Substitutions in a nanobody against TusB

The target is the sulfurtransferase complex subunit TusB from Alteromonadaceae.

Target sequence: MIIFITTSKSNDVQQRYLRNAETLNIPVILRGNGVYQYSELQNGDFPLYVLADDAVCRGVNCDESDLISHIDVIRFTQQYGKWIVL

Starting nanobody, numbered sequentially along its chain: EVQLVESGGGLVQAGGSLRLSCAASGFTVSDANTTWYRQAPGKEREWVAAIRKNGGIYYADSVKGRFTISRDNSKNTVYLQMNSLKPEDTAVYYCNVFFRDGGGSTYFYWGQGTQVTVSS

A model of the two together, with the target as the first chain:
């Protein structure tokens, strides 16, 4: 499973899914306004990625190793086959 | 260079046992979070067992009491001991690791998988 975060602010549902991500190594992908959560989430104990185009257009600075392309997102969805958008 | 090598899969009769190994190089397994996943033909990849760098251990309900995850730091290897195997345990088993280095960079890797086949 993949977790997409698309909102600028965290909520209780997102926090519940993030605890599962910590337990199970579920990849978390920030896209859209979700990129604004990067500074809060970058030290989380789960795999974290940021859609580069969304970060650039919003002026959000991310560690280069956490940035992914739209093609990378497609590869993730093909590999995992299941995702949730939060 | 990070590498994960799964081994220990094979063909076994129902009720039998196998021990899977995930031998790591390029990082220390005690600094990483390791999860075993499995994927049966035509099904989604599902988690089986997890061991956290802090020592926390978790099992999927379908394997509790039959499977045991463990870590041997001297061999830099994570194990999955599978007992009382059932035909529905037939799958490719993957080890998956996540860690961050001292600079905060994310490392997230899958092994190539090892086949487990349980015959009735």

All structures and binding effects described here come from computation, and none has been measured.

The first variant carries F98L in the binder's CDR3. Its predicted binding is far worse than that of the template, the best design so far, which for now is the starting nanobody. Phe98 lies against target Asn25, Asp45, Phe46 and Pro47, whereas the leucine variant cannot be placed reliably on the target. Leucine is also hydrophobic, so the result suggests that this patch needs the breadth of a flat ring. Phe98 stays.

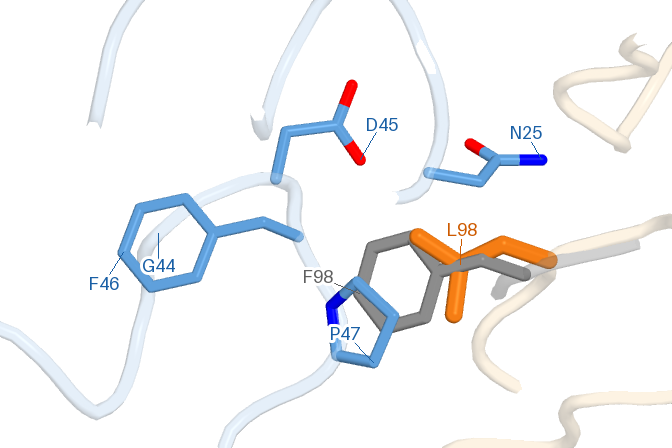
F98L beside target Asn25, Asp45, Phe46 and Pro47, with the old side chain in gray, the new one in orange and the target's residues in blue. Each close-up shows one of several predicted models, with close polar atoms joined by dashes; the discussion ignores those that don't recur across predictions.

Taken on its own, T106S in CDR3 appears to favor binding in the prediction. Thr106 forms a hydrogen bond with target Asp66, while serine only grazes that residue, and binder Phe108 also loses contact with target Tyr49. These losses do not explain a gain, although removing threonine's branching methyl group may let the loop settle more easily. The template takes on Ser106.

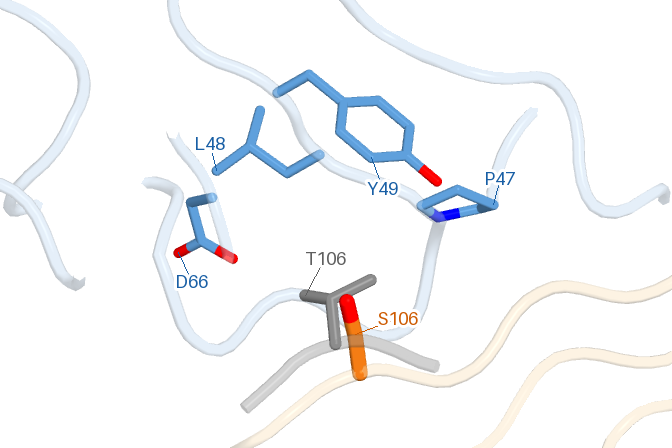
T106S with target Pro47, Leu48, Tyr49 and Asp66.

Owing to F108L, also in CDR3, the modelled complex strengthens. In the current template, the Phe108 ring touches target Asn25, Pro27, Pro47 and Tyr80. Leucine keeps only Pro47, and binder Arg100 loses a contact with target Asn43. Again the contacts do not account for the gain, but a smaller nonpolar side chain may fit here with less strain. Leu108 is carried forward alongside Ser106.

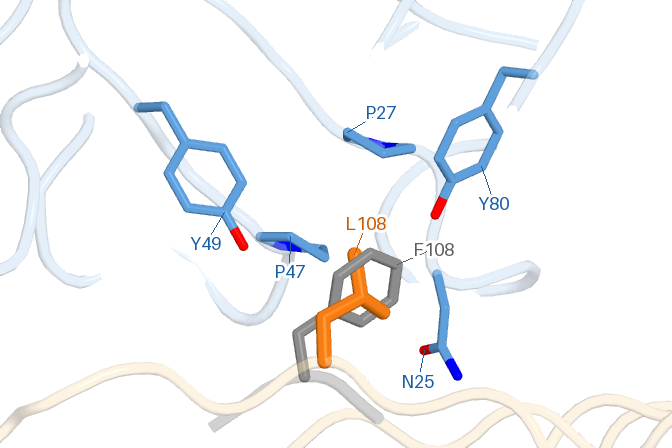
F108L among target Asn25, Pro27, Pro47, Tyr49 and Tyr80.

Put simply, R100A is expected to make this binder stick to the target less tightly. Arg100 reaches from CDR3 to donate hydrogen bonds to the backbone of target Gly44 and Phe46. Alanine has neither the length nor the polar tip for this, and it makes no lasting contact with the target. That loss probably accounts for the decline, and the template keeps arginine.

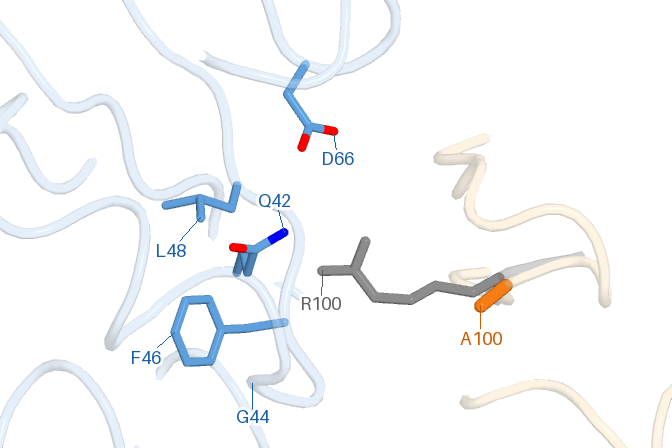
R100A near target Gln42, Gly44, Phe46 and Asp66.

The L108R variant is set against the template, and its predicted binding is far inferior. Leu108 rests on target Pro47, but with arginine the model finds no dependable arrangement of the complex. A likely reason is that a long, charged side chain is costly to remove from water and gains little from lying against a proline ring. Leucine is retained.

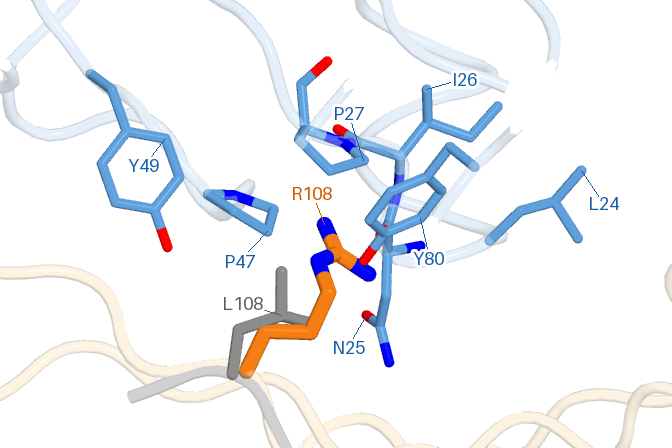
L108R laid onto the earlier design's pose, near target Pro27, Pro47, Tyr49 and Tyr80.

Next comes F98Y, whose predicted binding is probably indistinguishable from the template's. Tyrosine preserves the ring contacts with target Asn25, Asp45, Phe46 and Pro47 and adds a hydrogen bond to the Phe46 backbone. Meanwhile, binder Arg100 gives up the Gly44 and Phe46 backbone and forms a salt bridge with target Asp66. These changes may roughly cancel. The template keeps Phe98, though either ring seems to suit the site.

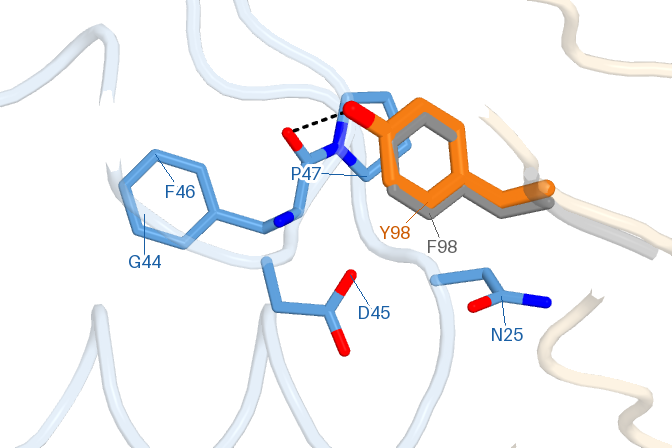
F98Y with target Asn25, Gly44, Asp45, Phe46 and Pro47.

For T35R, in the binder's CDR1, the computed verdict is that binding worsens greatly. The short side chain of Thr35 sits against target Leu24, and the arginine variant yields no trustworthy binding geometry. Since framework residues Tyr37 and Trp47 also meet Leu24 in the starting design, there is probably little room here for a large, charged group. Thr35 remains.

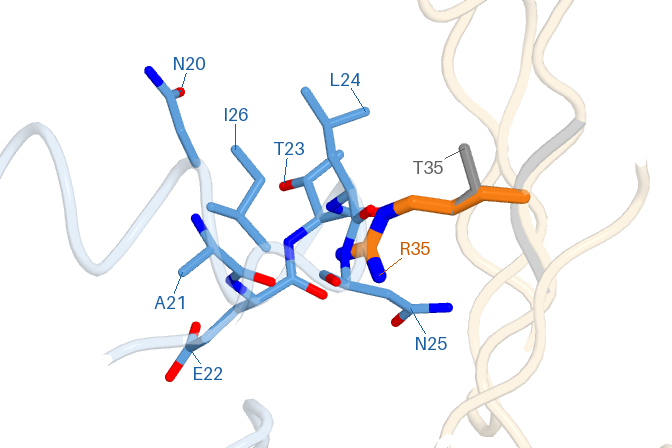
T35R laid onto the earlier design's pose, beside target Thr23, Leu24 and Asn25.

Considered alone, R100L is predicted to disfavor binding. The hydrogen bonds from Arg100 to the backbone of target Gly44 and Phe46 disappear, and leucine merely brushes Gly44. Together with the alanine result, this suggests that nonpolar bulk cannot replace a long side chain that donates hydrogen bonds. The template is unchanged.

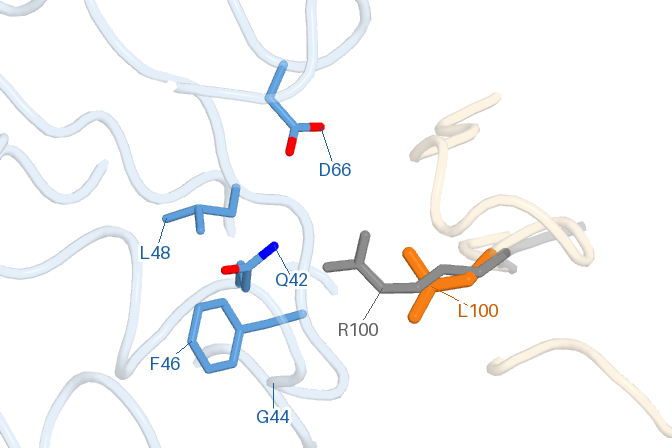
R100L near target Gln42, Gly44, Phe46 and Asp66.

With V97Y in CDR3, the modelled complex weakens sharply. Valine and tyrosine alike have only a glancing contact with target Asn25, so the visible changes lie elsewhere. Binder Asn96 loses its backbone hydrogen bond to Asn25, while Thr35 gains a bond to the target's Leu24 backbone and Arg100 touches target Asn43. The bulky ring may distort the base of CDR3, between Asn96 and Phe98, which would show how a residue can matter by positioning its neighbors. Val97 is kept.

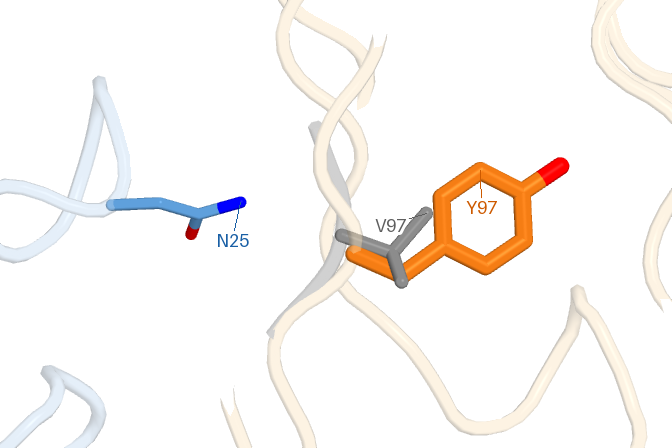
V97Y next to target Asn25.

In plain terms, N33K in CDR1 is expected to make the binder hold the target far less tightly. Asn33 forms a backbone hydrogen bond with target Asn25 and also bonds to target Asp45. With lysine, no convincing complex emerges. A positive charge near an aspartate looks attractive, but lysine may be too long for this spot, and binder Arg52 and Lys53 already pair with Asp45 in the starting design. Asn33 stays.

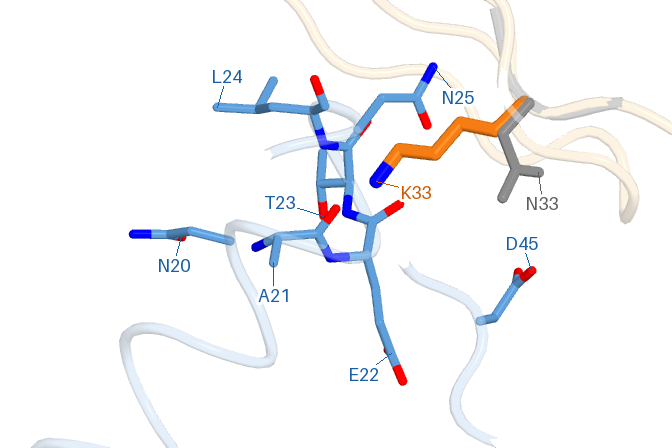
N33K laid onto the earlier design's pose, near target Glu22, Asn25 and Asp45.

When the L108E variant is compared with the template, its computed binding is much poorer. Glutamate keeps leucine's contact with target Pro47 and adds hydrogen bonds to target Tyr49 and Tyr80. Elsewhere, binder Thr35 bonds to the Leu24 backbone and Arg100 touches Asn43, while binder Arg52 loses a salt bridge with target Glu22. The new bonds probably fail to repay the cost of partly burying a carboxylate. Both charges have now fared badly here, and Leu108 remains.

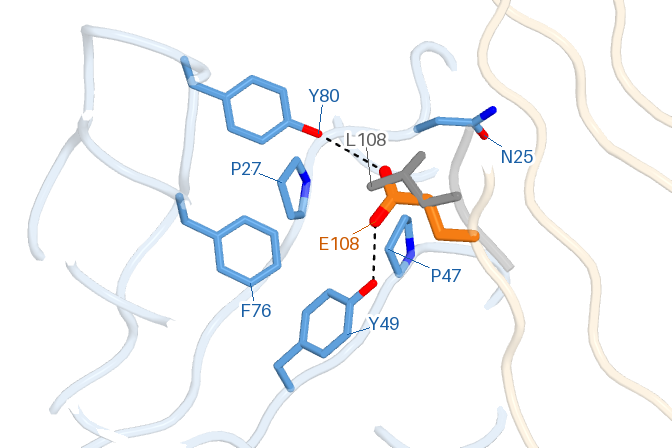
L108E among target Pro27, Pro47, Tyr49, Phe76 and Tyr80.

We turn to N33S, which is predicted to bind more loosely than the template. Serine preserves the backbone hydrogen bond to target Asn25 but loses the bond to Asp45, presumably because it is too short. Binder Arg52 also shifts, leaving its salt bridge with target Glu22 for contacts with Thr23 and Asn25. A small polar residue thus seems to do only part of asparagine's job, and the substitution is not adopted.

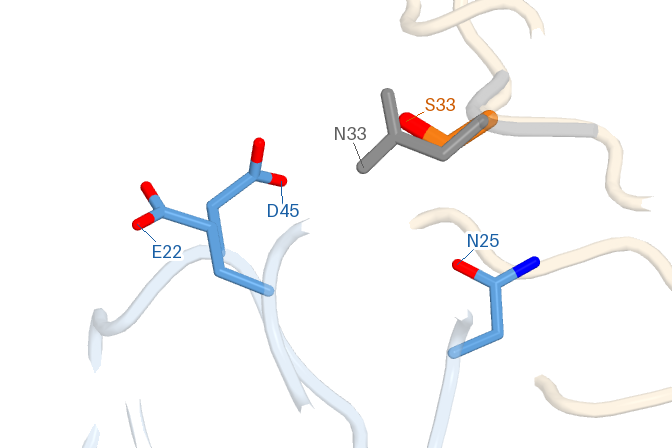
N33S with target Glu22, Asn25 and Asp45.

The verdict on N33D is that predicted binding becomes far worse. The model no longer settles on a credible complex, so the bonds from Asn33 to target Asn25 and Asp45 have no counterpart to inspect. Aspartate has nearly the shape of asparagine, but it swaps a hydrogen bond donor for a negative charge that would likely repel Asp45. The results at this position point to a neutral donor of just this length, and Asn33 is retained.

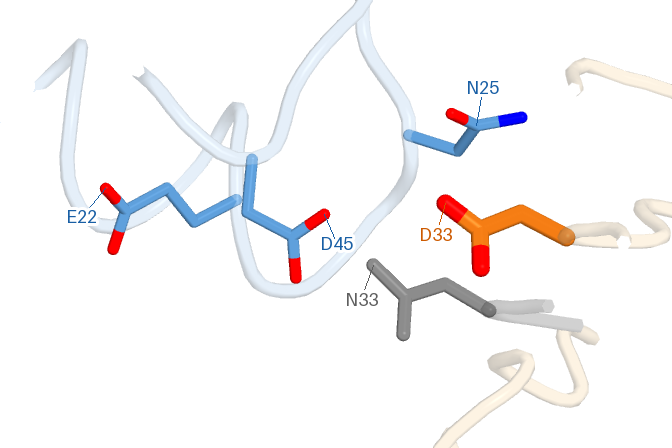
N33D with target Glu22, Asn25 and Asp45.

By itself, S105R in CDR3 appears neutral for computed binding. Ser105 hardly reaches target Ser65, whereas arginine lies against it. Binder Leu108 gains contact with target Pro27, and binder Arg52 loses its salt bridge with Glu22. Tolerance of so large a change suggests an exposed position at the edge of the interface, where added contact is worth little. The template keeps Ser105.

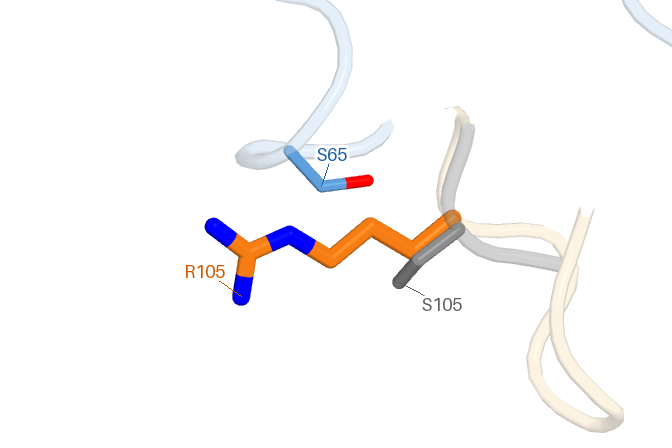
S105R beside target Ser65.

As a result of S106Q, the complex is predicted to strengthen. Where serine only skims target Asp66, glutamine forms a hydrogen bond with it, bonds to the backbone of target Leu48, and lies along Leu48 and Tyr49. Binder Arg100 also gains a salt bridge with Asp66 while losing its bond to the Gly44 backbone. Glutamine's longer reach and its amide, which can both donate and accept hydrogen bonds, plausibly tie CDR3 to this target strand. Gln106 replaces Ser106 in the template.

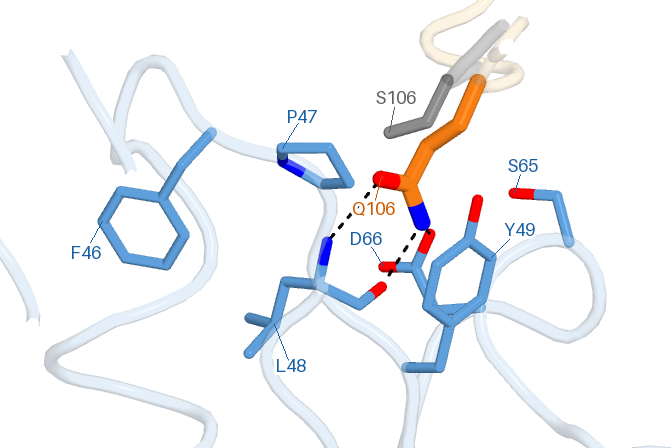
S106Q with target Pro47, Leu48, Tyr49 and Asp66.

Simply stated, N96Y in CDR3 is expected to loosen the binder's hold on the target. Asn96 bonds to target Asn25 through both backbone and side chain. Tyrosine instead bonds to the Asn25 backbone, rests against Asn25 and Tyr80, and forms a hydrogen bond with Tyr80, while binder Thr35 loses touch with target Leu24. The larger ring may disturb a close fit that its new contacts only partly replace. Asn96 is kept.

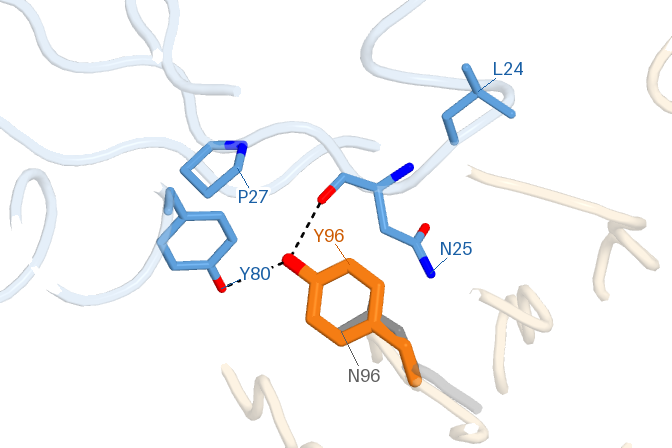
N96Y among target Leu24, Asn25, Pro27 and Tyr80.

The F98L substitution returns, now set against the template bearing Gln106 and Leu108, and its predicted binding is far inferior. This time the contacts can be examined: leucine touches target Phe46 and Pro47 but loses the ring's contacts with Asn25 and Asp45. Binder Gln106 gains contact with Pro47, and Arg100 loses its salt bridge with Asp66. This supports the inference that an aromatic ring is needed to span the patch, and Phe98 stays.

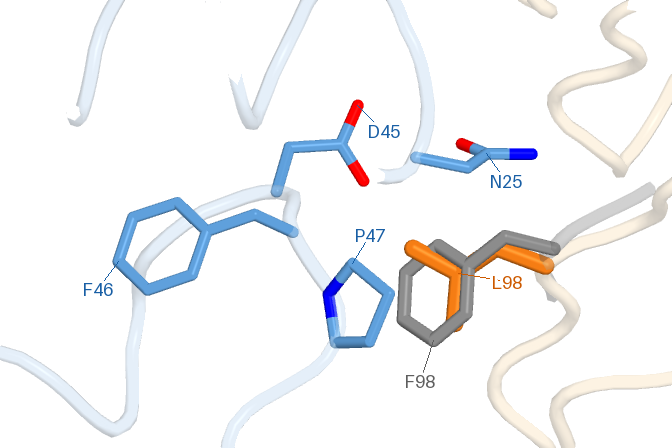
F98L with target Asn25, Asp45, Phe46 and Pro47.

Now consider N96S, which is predicted to bind far more loosely than the template. Serine keeps the backbone hydrogen bond to target Asn25, but the side-chain bond is lost. It also brings none of the extra contacts that tyrosine offers, which may be why the drop is larger. Asparagine seems to supply both the right reach and the right polarity, and it is retained.

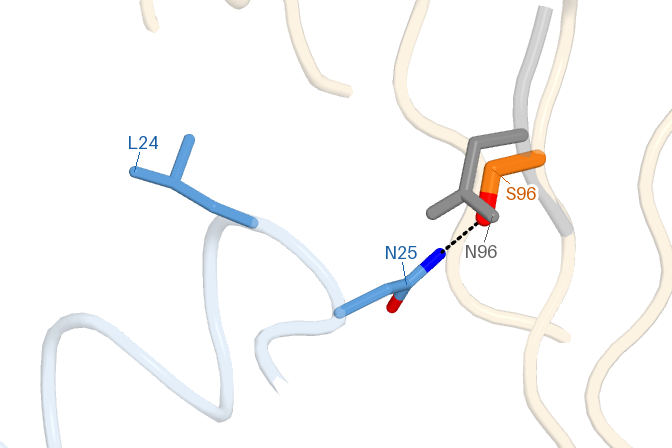
N96S beside target Leu24 and Asn25.

The best design overall is therefore the template with Gln106 and Leu108. It differs from the start by T106Q, reached by way of serine, and F108L. It is predicted to bind far better than the starting nanobody, and its interface is modelled with confidence.

Final sequence: EVQLVESGGGLVQAGGSLRLSCAASGFTVSDANTTWYRQAPGKEREWVAAIRKNGGIYYADSVKGRFTISRDNSKNTVYLQMNSLKPEDTAVYYCNVFFRDGGGSQYLYWGQGTQVTVSS

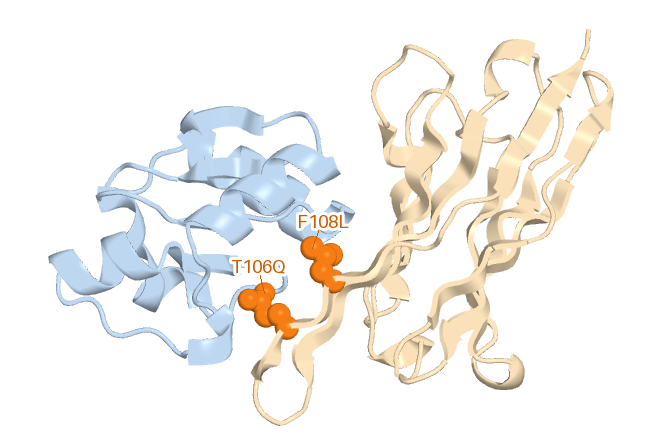
The whole final complex, with the target in pale blue, the binder in pale orange and the side chains that differ from the start as orange spheres.

The predictions favor a binder that fits closely around target Leu24, Asn25 and the stretch from Asp45 to Tyr49. Binder positions 33 and 96 do best with asparagine, which bonds to Asn25 and, from position 33, to Asp45. Position 98 calls for an aromatic ring, either phenylalanine or tyrosine, and the compact Thr35 and Val97 are best left small. Further along CDR3, the models favor arginine at 100 and glutamine at 106 for their polar reach toward target Asp66 and the nearby backbone, and leucine at 108 against target Pro27 and Pro47. Position 105 accepts serine or arginine. Binder Tyr37, Glu44, Trp47, Arg52, Lys53, Tyr58 and Trp110 also contact the target, but their preferences are untested.

The predictions argue against a charge at binder positions 33, 35 or 108, added bulk at 35, 96 or 97, serine in place of either asparagine, loss of the ring at 98, and a nonpolar residue at 100. On this target, they favor a side chain whose size and polarity match its site over one that merely adds contacts.